The target is a cupin 2 conserved barrel domain protein from the FCB group of bacteria, and the sequence here may be one domain of it.

Target sequence: MDDVQVSAWKALPVVEPAPGMARRLMSGKQAMLAWFEFEPGARVPWHRHENEQFTYVLQGRLRLRIGEEPSREVVLAAGDVVCIPANVPHEAEALEATVSLDVFSPPRQDWLS

The starting design is a 64-residue minibinder: NNLARFSLRQQIRIVKRRLRRALAQGAGADPARVRRLQRLLSDLQRRLYARGEYDDVDDIPPPR

The two are predicted to dock like this:
């Protein structure tokens, strides 16, 4: 029987990967949820990973550049969602205070210790 | 300033090292410096990608 996990975002450990960015995680075996809070101007540099990613913005405005030629720029506001396929590079910038929920499949192993 | 003398891949490696060091200062990290380095790294990596040369070694470092 796989373990059932029940919690609330505010009860989960917080990590600050860079100034102005807070991250909380809940990971199963096949997928991971990541709760992000960004101050205005916080950035995630251009990168890629094997994980398919969904980003759902709950609050604020998040600008993404997504690796196409030419690269595609989109701004996600509250209620907007994107699927970034595996290995597609992307970057992000919070245009205002932003809360997003990301889903990764498989889980980001580099975030699990 | 001397970054322009290096190849694009070398510039990325240098900037990644500088960013890692800036983030390693934890709560003492200078947000303006971190954001400047993040912006520079993104620009360089996007340029490498546009040339068809981007690969696994260009991933950002894990957070601390």
């Amino acid at each position: 029987m796989d373990d059932v996990q029940v919690s609330a975002w505010k009860a989960l450990p917080v990590v600050e990967p860079a100034p102005g960015m807070a991250r909380r995680l809940m990971s199963g075996k096949q997928a991971m949820l990541a709760w992000f809070e960004f101050e205005p101007g916080a950035r995630v540099p251009w990168h890629r990973h094997e994980n398919e990613q969904f980003t759902y913005v709950l609050q604020g405005r998040l600008r993404l550049r997504i690796g196409e030629e030419p690269s595609r720029e989109v701004v996600l506001a509250a209620g907007d969602v994107v699927c970034i396929p595996a290995n597609v590079p992307h970057e992000a910038e919070a245009l205002e205070a932003t809360v997003s929920l990301d889903v990764f499949s498989p889980p980001r192993q580099d975030w699990l210790s | 300033n001397n970054l322009a003398r290096f190849s694009l891949r070398q510039q990325i490696r240098i900037v990644k090292r500088r960013l890692r060091r800036a983030l390693a200062q934890g709560a003492g990290a200078d947000p303006a410096r971190v954001r400047r380095l993040q912006r520079l790294l993104s620009d360089l990596q996007r340029r490498l990608y546009a040339r068809g040369e981007y690969d696994d070694v260009d991933d950002i470092p894990p957070p601390r």

The site combines strands and loops. The binder's second helix lies along the target stretch from Arg43 to Trp46 and reaches target Glu91. Its first helix meets the target loop around Ala18, and a long tail passes target Arg48. All structures and binding outcomes here are computational estimates, and none has been measured. Each variant is made from, and compared with, the best design so far, called the baseline.

## Variant 1: positions 23, 31 and 64

Does changing Leu23 to Phe, Pro31 to Ala and Arg64 to Met leave the binder's affinity intact?

Prediction: No, modelled affinity drops. In the baseline, Leu23 rests on target Ala18, Pro31 rests on target Pro19, and Arg64 grazes target Val15. The variant has no reliable placement on the target, so there are no new contacts to explain the loss.

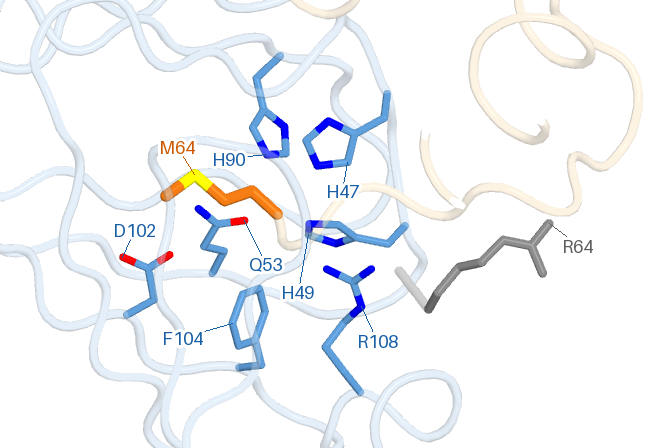
Arg64 to Met, overlaid on the baseline pose near target His47, Phe104 and Arg108, with the old side chain gray, the new one orange and target residues blue. These views use one predicted model apiece and draw its polar contacts as dashes; a bond that most other predictions lack is treated as absent in the text.

## Variant 2: an acid in the tail

What does Asp55 to Glu do to the binder's affinity?

Prediction: It lowers the expected affinity sharply. Asp55 only brushes target Arg48, and glutamate keeps the charge while adding one methylene group. Yet the binding geometry becomes uncertain, a result that so slight a contact does not explain.

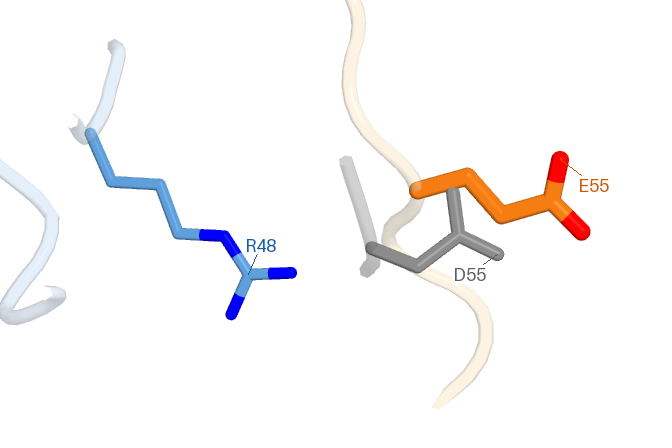
Asp55 to Glu beside target Arg48.

## Variant 3: both helices and the tip

Are Leu23 to Glu, Gln38 to Glu, Ser42 to Ala and Arg64 to His together a gain, a loss or neutral for binding?

Prediction: A large predicted loss, with no dependable pose. Binder Gln38 normally hydrogen-bonds to the backbone of target Arg43, and binder Ser42 to target Glu91 and the Trp46 backbone. Alanine lacks the necessary hydroxyl, while Glu23 brings charge to a nonpolar contact. Either could contribute.

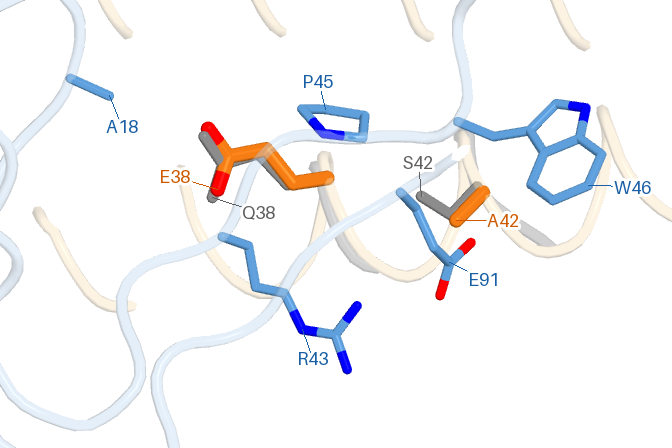
Gln38 to Glu and Ser42 to Ala, overlaid on the baseline pose near target Arg43, Trp46 and Glu91.

## Variant 4: positions 28, 45 and 64

With Gly28 to Ala, Gln45 to Arg and Arg64 to Met, is the binder a weaker or stronger partner?

Prediction: Stronger, as modelled. The pose shifts, and where Arg64 hardly met the target, Met64 nestles against target Phe36, Phe38, Val44 and Leu62, its backbone hydrogen-bonding to target His47 and Arg108. A flexible, nonpolar side chain suits such a pocket. Arg45 keeps glutamine's packing on target Trp46 and adds a hydrogen bond to that residue's backbone, while position 28 makes no lasting contact before or after.

These gains apparently outweigh the loss of binder Arg46's packing on target Arg65 and Glu91, and of binder Tyr49's bond to target Gly67. All three replacements enter the baseline.

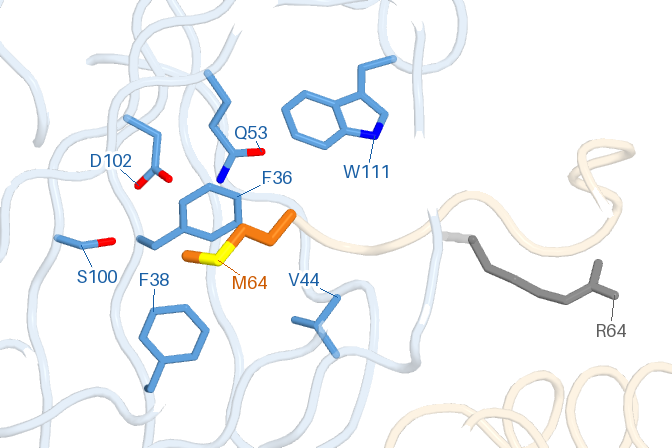
Arg64 to Met among target Phe36, Phe38 and Val44, with the old binder overlaid on the new pose.

## Variant 5: nonpolar side chains

Does affinity survive Ser42 to Leu, Tyr49 to Phe and Pro63 to Phe?

Prediction: No, computed affinity falls steeply, and no clear pose emerges. Leucine cannot make Ser42's two hydrogen bonds. Tyr49, which lies against target Trp46, Glu68 and Pro89, loses its hydroxyl, and a bulky ring replaces Pro63 beside target Met21 and Val44. Lost bonding and crowding are both plausible causes.

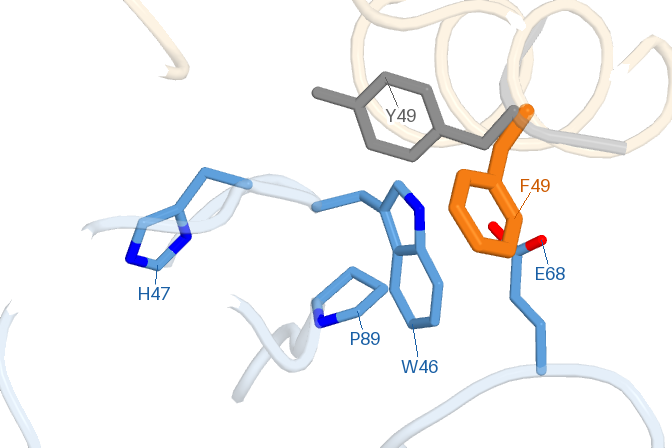
Tyr49 to Phe, overlaid on the baseline pose near target Trp46, Glu68 and Pro89.

## Variant 6: positions 23, 42 and 64

How do Leu23 to Glu, Ser42 to Ala and Met64 to Tyr affect affinity?

Prediction: They greatly reduce predicted affinity. The hydroxyl at position 42 is gone again, and a rigid, more polar tyrosine may not fit where methionine bends against target Phe36 and Phe38. With the binder's placement unresolved, both explanations remain inferences.

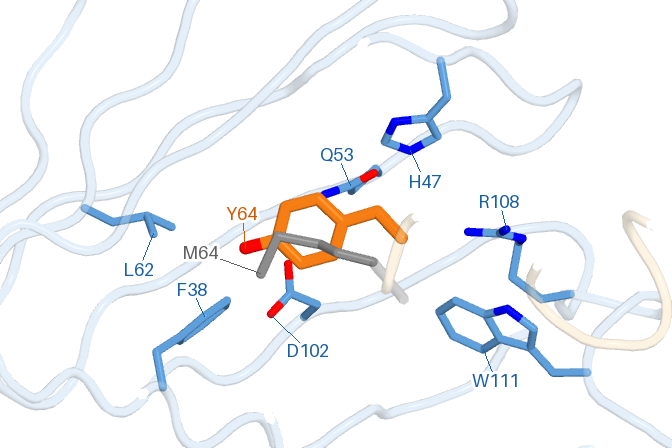
Met64 to Tyr with target Phe38, His47 and Leu62.

## Variant 7: the second helix and tail

Should Arg35 to Lys, Gln38 to His, Asp56 to Asn and Met64 to Ile count as gain, loss or neutral?

Prediction: A heavy loss in modelled binding, with no trustworthy pose. In the baseline, Arg35 bonds to the target backbone at Pro40 and Gly41, and binder Gln38 does so at target Arg43. Their replacements change reach and shape, Asn56 gives up a salt bridge to target Arg48, and branched isoleucine may fit the pocket poorly.

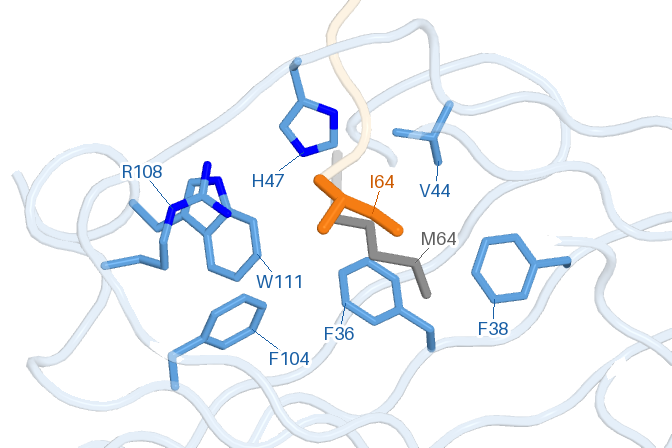
Met64 to Ile with target Phe36, Phe38 and Val44.

## Variant 8: positions 34, 42, 62 and 63

Do Val34 to Ile, Ser42 to Ile, Pro62 to Asn and Pro63 to Ser make a weaker or stronger partner?

Prediction: Far weaker, by computation, and without a settled pose. Binder Pro62 sits against target His47 and bonds through its backbone to target Trp111. Removing both prolines may loosen the tail, but Ser42's bonds also go, and position 34 grows beside target Pro19.

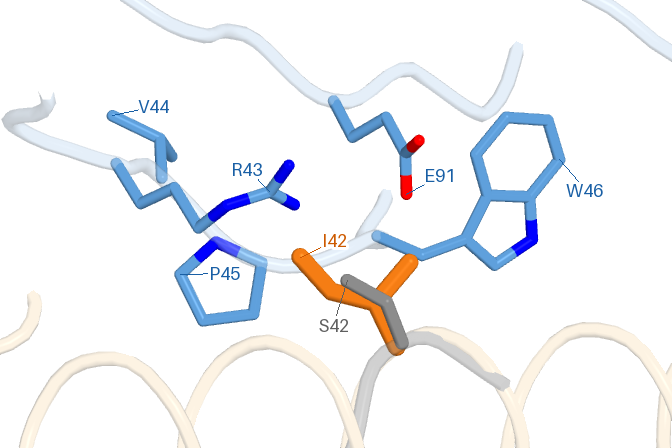
Ser42 to Ile, overlaid on the baseline pose near target Pro45, Trp46 and Glu91.

## Variant 9: positions 45, 49, 62 and 64

Is affinity preserved after Arg45 to Ile, Tyr49 to His, Pro62 to Asn and Met64 to Tyr?

Prediction: No, expected affinity drops a long way. Two binder residues that lean on target Trp46 change along with two that hold the tail near target His47. No convincing complex results, and the effects on the two regions cannot be separated.

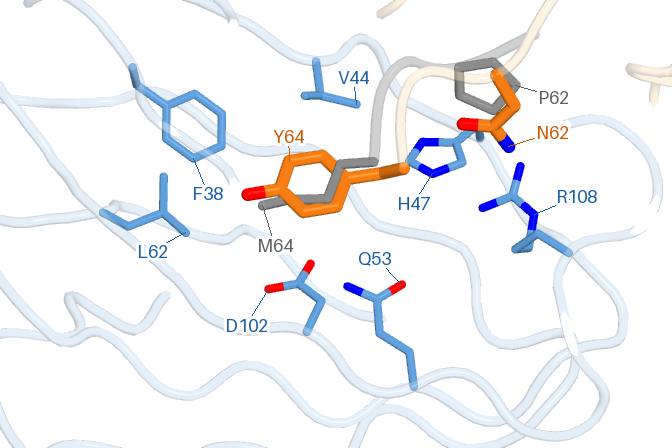
Met64 to Tyr and Pro62 to Asn with target Phe38, His47 and Arg108.

## Variant 10: positions 39, 54, 58 and 62

What happens to affinity with Arg39 to Lys, Tyr54 to Phe, Asp58 to Asn and Pro62 to Lys?

Prediction: It is computed to fall sharply, leaving the pose in doubt. Lys39 retains a positive charge near target Arg43, and Lys62 introduces one near target Arg108, which may repel it. Tyr54's contact with target Arg48 could also change, whereas Asp58 has no stable contact to lose.

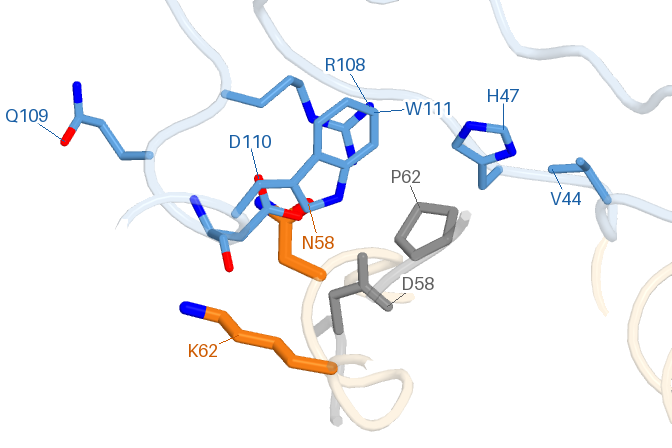
Pro62 to Lys and Asp58 to Asn, overlaid on the baseline pose near target His47, Arg108 and Trp111.

## Variant 11: a helical proline

Is Pro31 to Ala alone a gain, a loss or neutral?

Prediction: A gain in predicted binding. Both residues pack against target Pro19, so the contacts do not explain it. Alanine generally favors helices and may help the binder's second helix hold its shape. Ala31 joins the baseline.

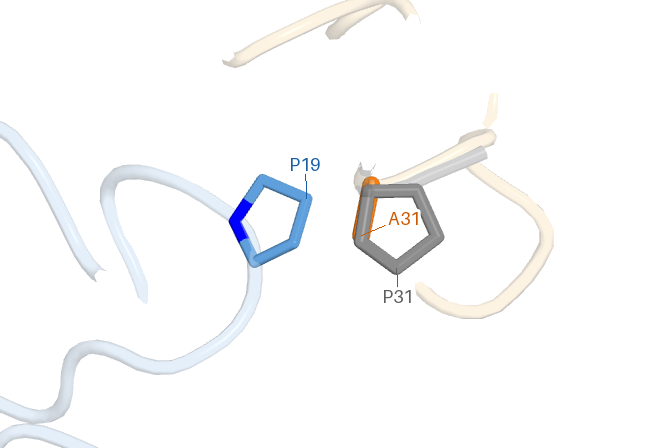
Pro31 to Ala beside target Pro19.

## Variant 12: a glutamine and two tyrosines

Is the variant with Gln38 to Ile, Tyr49 to Ala and Tyr54 to Pro a weaker or stronger partner?

Prediction: Much weaker, as modelled, with no secure placement. Binder Tyr49 covers target Trp46, His47 and Pro89, and binder Tyr54 leans on target Arg48. Losing both rings probably strips away useful packing, and isoleucine cannot reproduce Gln38's hydrogen bond.

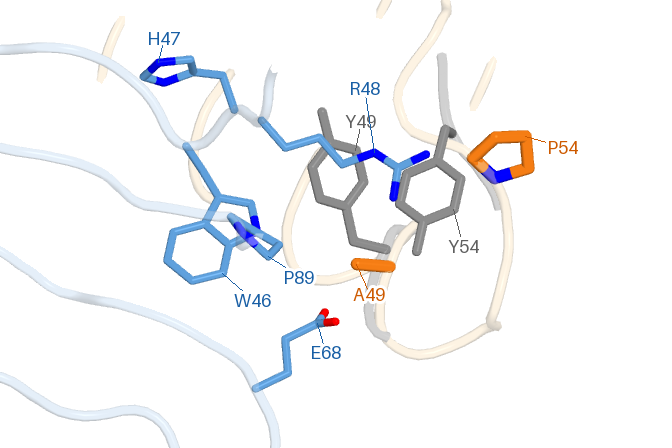
Tyr49 to Ala and Tyr54 to Pro, overlaid on the baseline pose near target Trp46, Arg48 and Pro89.

## Variant 13: along the whole chain

Do Arg5 to Gly, Leu23 to Phe, Arg39 to Gln and Ile60 to Met leave affinity unchanged?

Prediction: No, computed affinity increases. Phe23 spans target Ala18 and Pro19, where leucine reached only Ala18. Gln39 hydrogen-bonds to target Arg43, replacing an encounter between two positive charges. Positions 5 and 60 make no persistent contact in either form.

Elsewhere, binder Tyr49 gains target Arg48 and binder Pro63 gains target Ala18, while binder Ala31 and Val34 leave target Pro19 and binder Arg35 loses its bond to target Pro40. Broader packing and relieved repulsion are likely contributors, though neither is isolated. All four replacements carry forward.

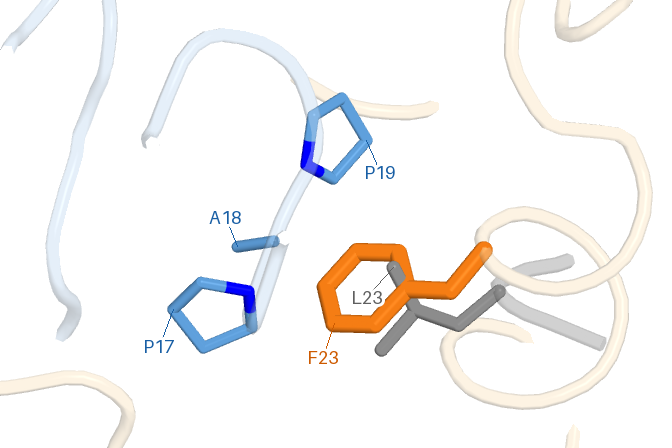
Leu23 to Phe beside target Pro17, Ala18 and Pro19.

## Variant 14: two rings and an arginine

What do Phe23 to Tyr, Arg46 to Val and Tyr54 to Phe do to affinity?

Prediction: They lower modelled affinity greatly. Tyr23 keeps the same partners, and Phe54 extends its packing from target Arg48 to Trp46, His47 and Pro89. Val46 still touches target Trp46 but loses the salt bridge to target Glu91. Binder Tyr49 also leaves target His47 and Arg48, and binder Pro62 loses a backbone bond to target Arg108. The added contacts apparently cannot compensate.

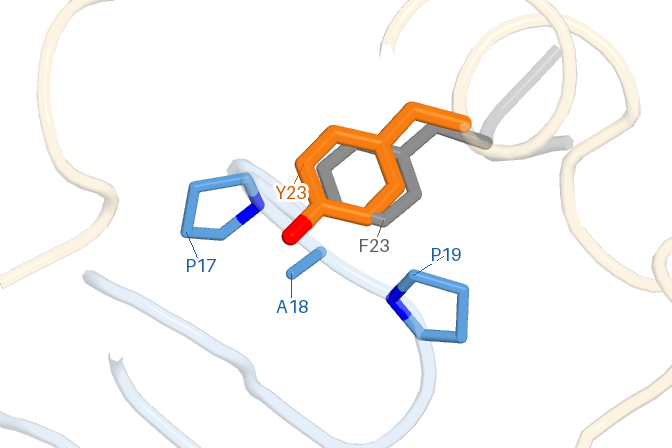
Phe23 to Tyr beside target Pro17, Ala18 and Pro19.

## Variant 15: positions 23, 42, 61 and 64

Which describes Phe23 to Met, Ser42 to Ile, Pro61 to His and Met64 to His: gain, loss or neutral?

Prediction: A large loss in expected binding, with the pose undetermined. Polar histidine seems a poor match for methionine's nonpolar neighbors. However, the variant also gives up Phe23's ring, Ser42's hydroxyl and the proline that rests on target Asp110.

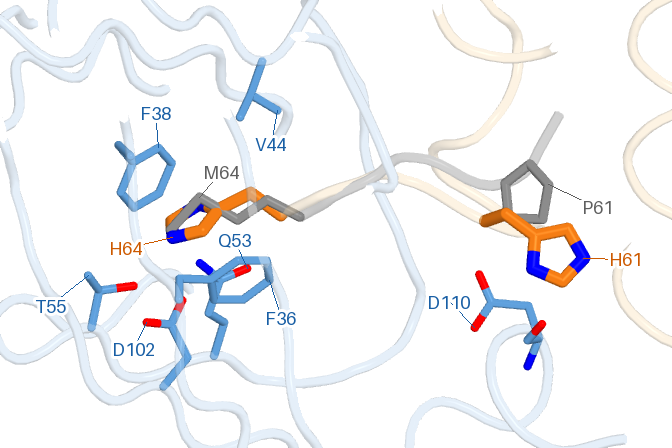
Met64 to His and Pro61 to His with target Phe36, Phe38 and Asp110.

## Variant 16: position 45 alone

Does returning Arg45 to Gln make the binder a weaker or stronger partner?

Prediction: Far weaker, according to the computation. Glutamine still lies against target Trp46, but the hydrogen bond to its backbone disappears. Binder Arg46 also comes close to the like-charged target Arg65, while binder Ser42 and Tyr49 pick up contacts. This single replacement shows that Arg45 matters in the model, probably through that hydrogen bond.

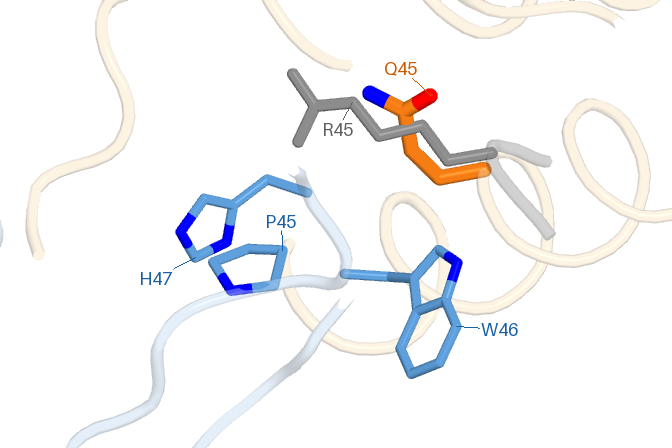
Arg45 to Gln beside target Pro45, Trp46 and His47.

## Variant 17: a tail proline

Does Pro61 to Tyr leave affinity intact?

Prediction: No, predicted affinity drops steeply. Proline rests on target Asp110, whereas tyrosine meets target Pro17 instead. Neighboring binder Pro62 loses its packing on target His47 and its backbone bonds to target Arg108 and Trp111. Pro61 therefore seems to position the tail.

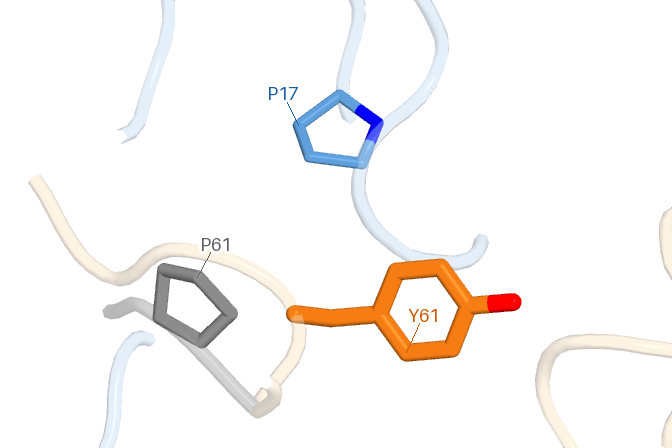
Pro61 to Tyr near target Pro17, with the old binder overlaid on the new pose.

## Variant 18: rearranged charges

How does affinity respond to Arg35 to Leu, Arg46 to Glu, Tyr54 to Arg and Pro61 to Ser?

Prediction: It is expected to fall greatly, and no firm pose is found. Arg35 has little contact to lose, but Glu46 would face target Glu91 and Arg54 would face target Arg48. Both pairs could repel, and serine may also slacken the tail.

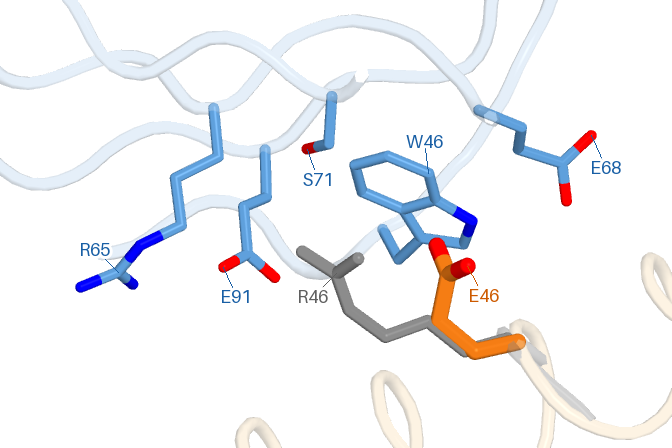
Arg46 to Glu, overlaid on the baseline pose near target Trp46, Arg65 and Glu91.

## Variant 19: positions 38, 39, 54 and 64

Do Gln38 to Asn, Gln39 to Val, Tyr54 to Arg and Met64 to Ile amount to a gain, a loss or no change?

Prediction: A large computed loss, without a reliable pose. Both binder glutamines hydrogen-bond to target Arg43. Asparagine may be too short for this, and valine's side chain cannot do it. Repulsion at position 54 and branching at position 64 may add to the cost.

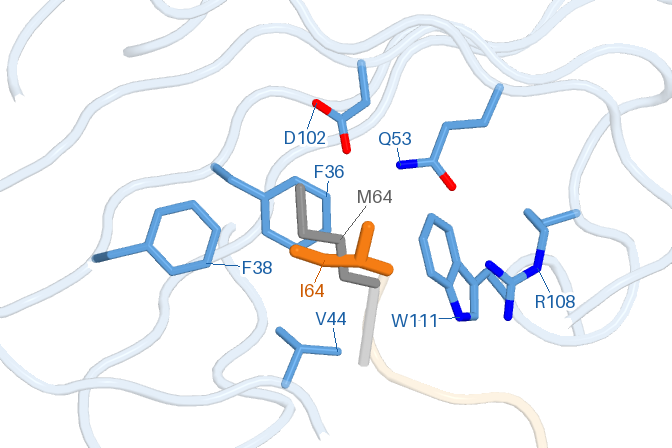
Met64 to Ile with target Phe36, Phe38 and Val44.

## What the target wants

The best design is variant 13, predicted to bind far better than the start: NNLAGFSLRQQIRIVKRRLRRAFAQGAAADAARVRRLQQLLSDLRRRLYARGEYDDVDDMPPPM

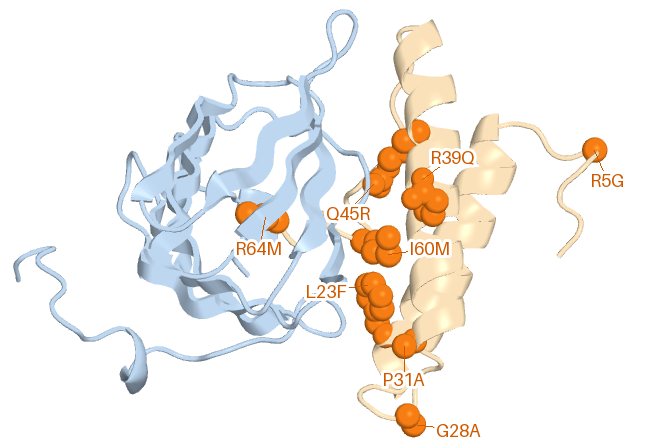
The final complex, with the target pale blue, the binder pale orange and side chains that differ from the start as orange spheres.

This design carries Gly5, Phe23, Ala28, Ala31, Gln39, Arg45, Met60 and Met64. Three of these together lower predicted affinity in variant 1, so a replacement's value appears to depend on the rest of the binder.

Along the second helix, the predictions favor side chains that hydrogen-bond to the target's backbone: Gln38 to target Arg43, and the small Ser42 and long Arg45 to target Trp46. Of these, only Arg45 is tested alone. They also favor neutral Gln39 beside target Arg43, positive Arg46 opposite target Glu91, and alanine over proline at position 31. Aromatic residues supply packing, with Phe23 on target Ala18 and Pro19, Tyr49 around target Trp46, and Tyr54 on target Arg48.

In the tail, the predictions favor prolines at positions 61 to 63, leading to a flexible, nonpolar Met64 against target Phe36, Phe38 and Val44. They directly disfavor glutamine at binder position 45, tyrosine at 61 and, in the starting design, glutamate at 55. Less certainly, because the replacements come in groups, they argue against removing Ser42's hydroxyl or Arg46's positive charge, pairing like charges across the interface, and putting a branched or aromatic side chain at position 64.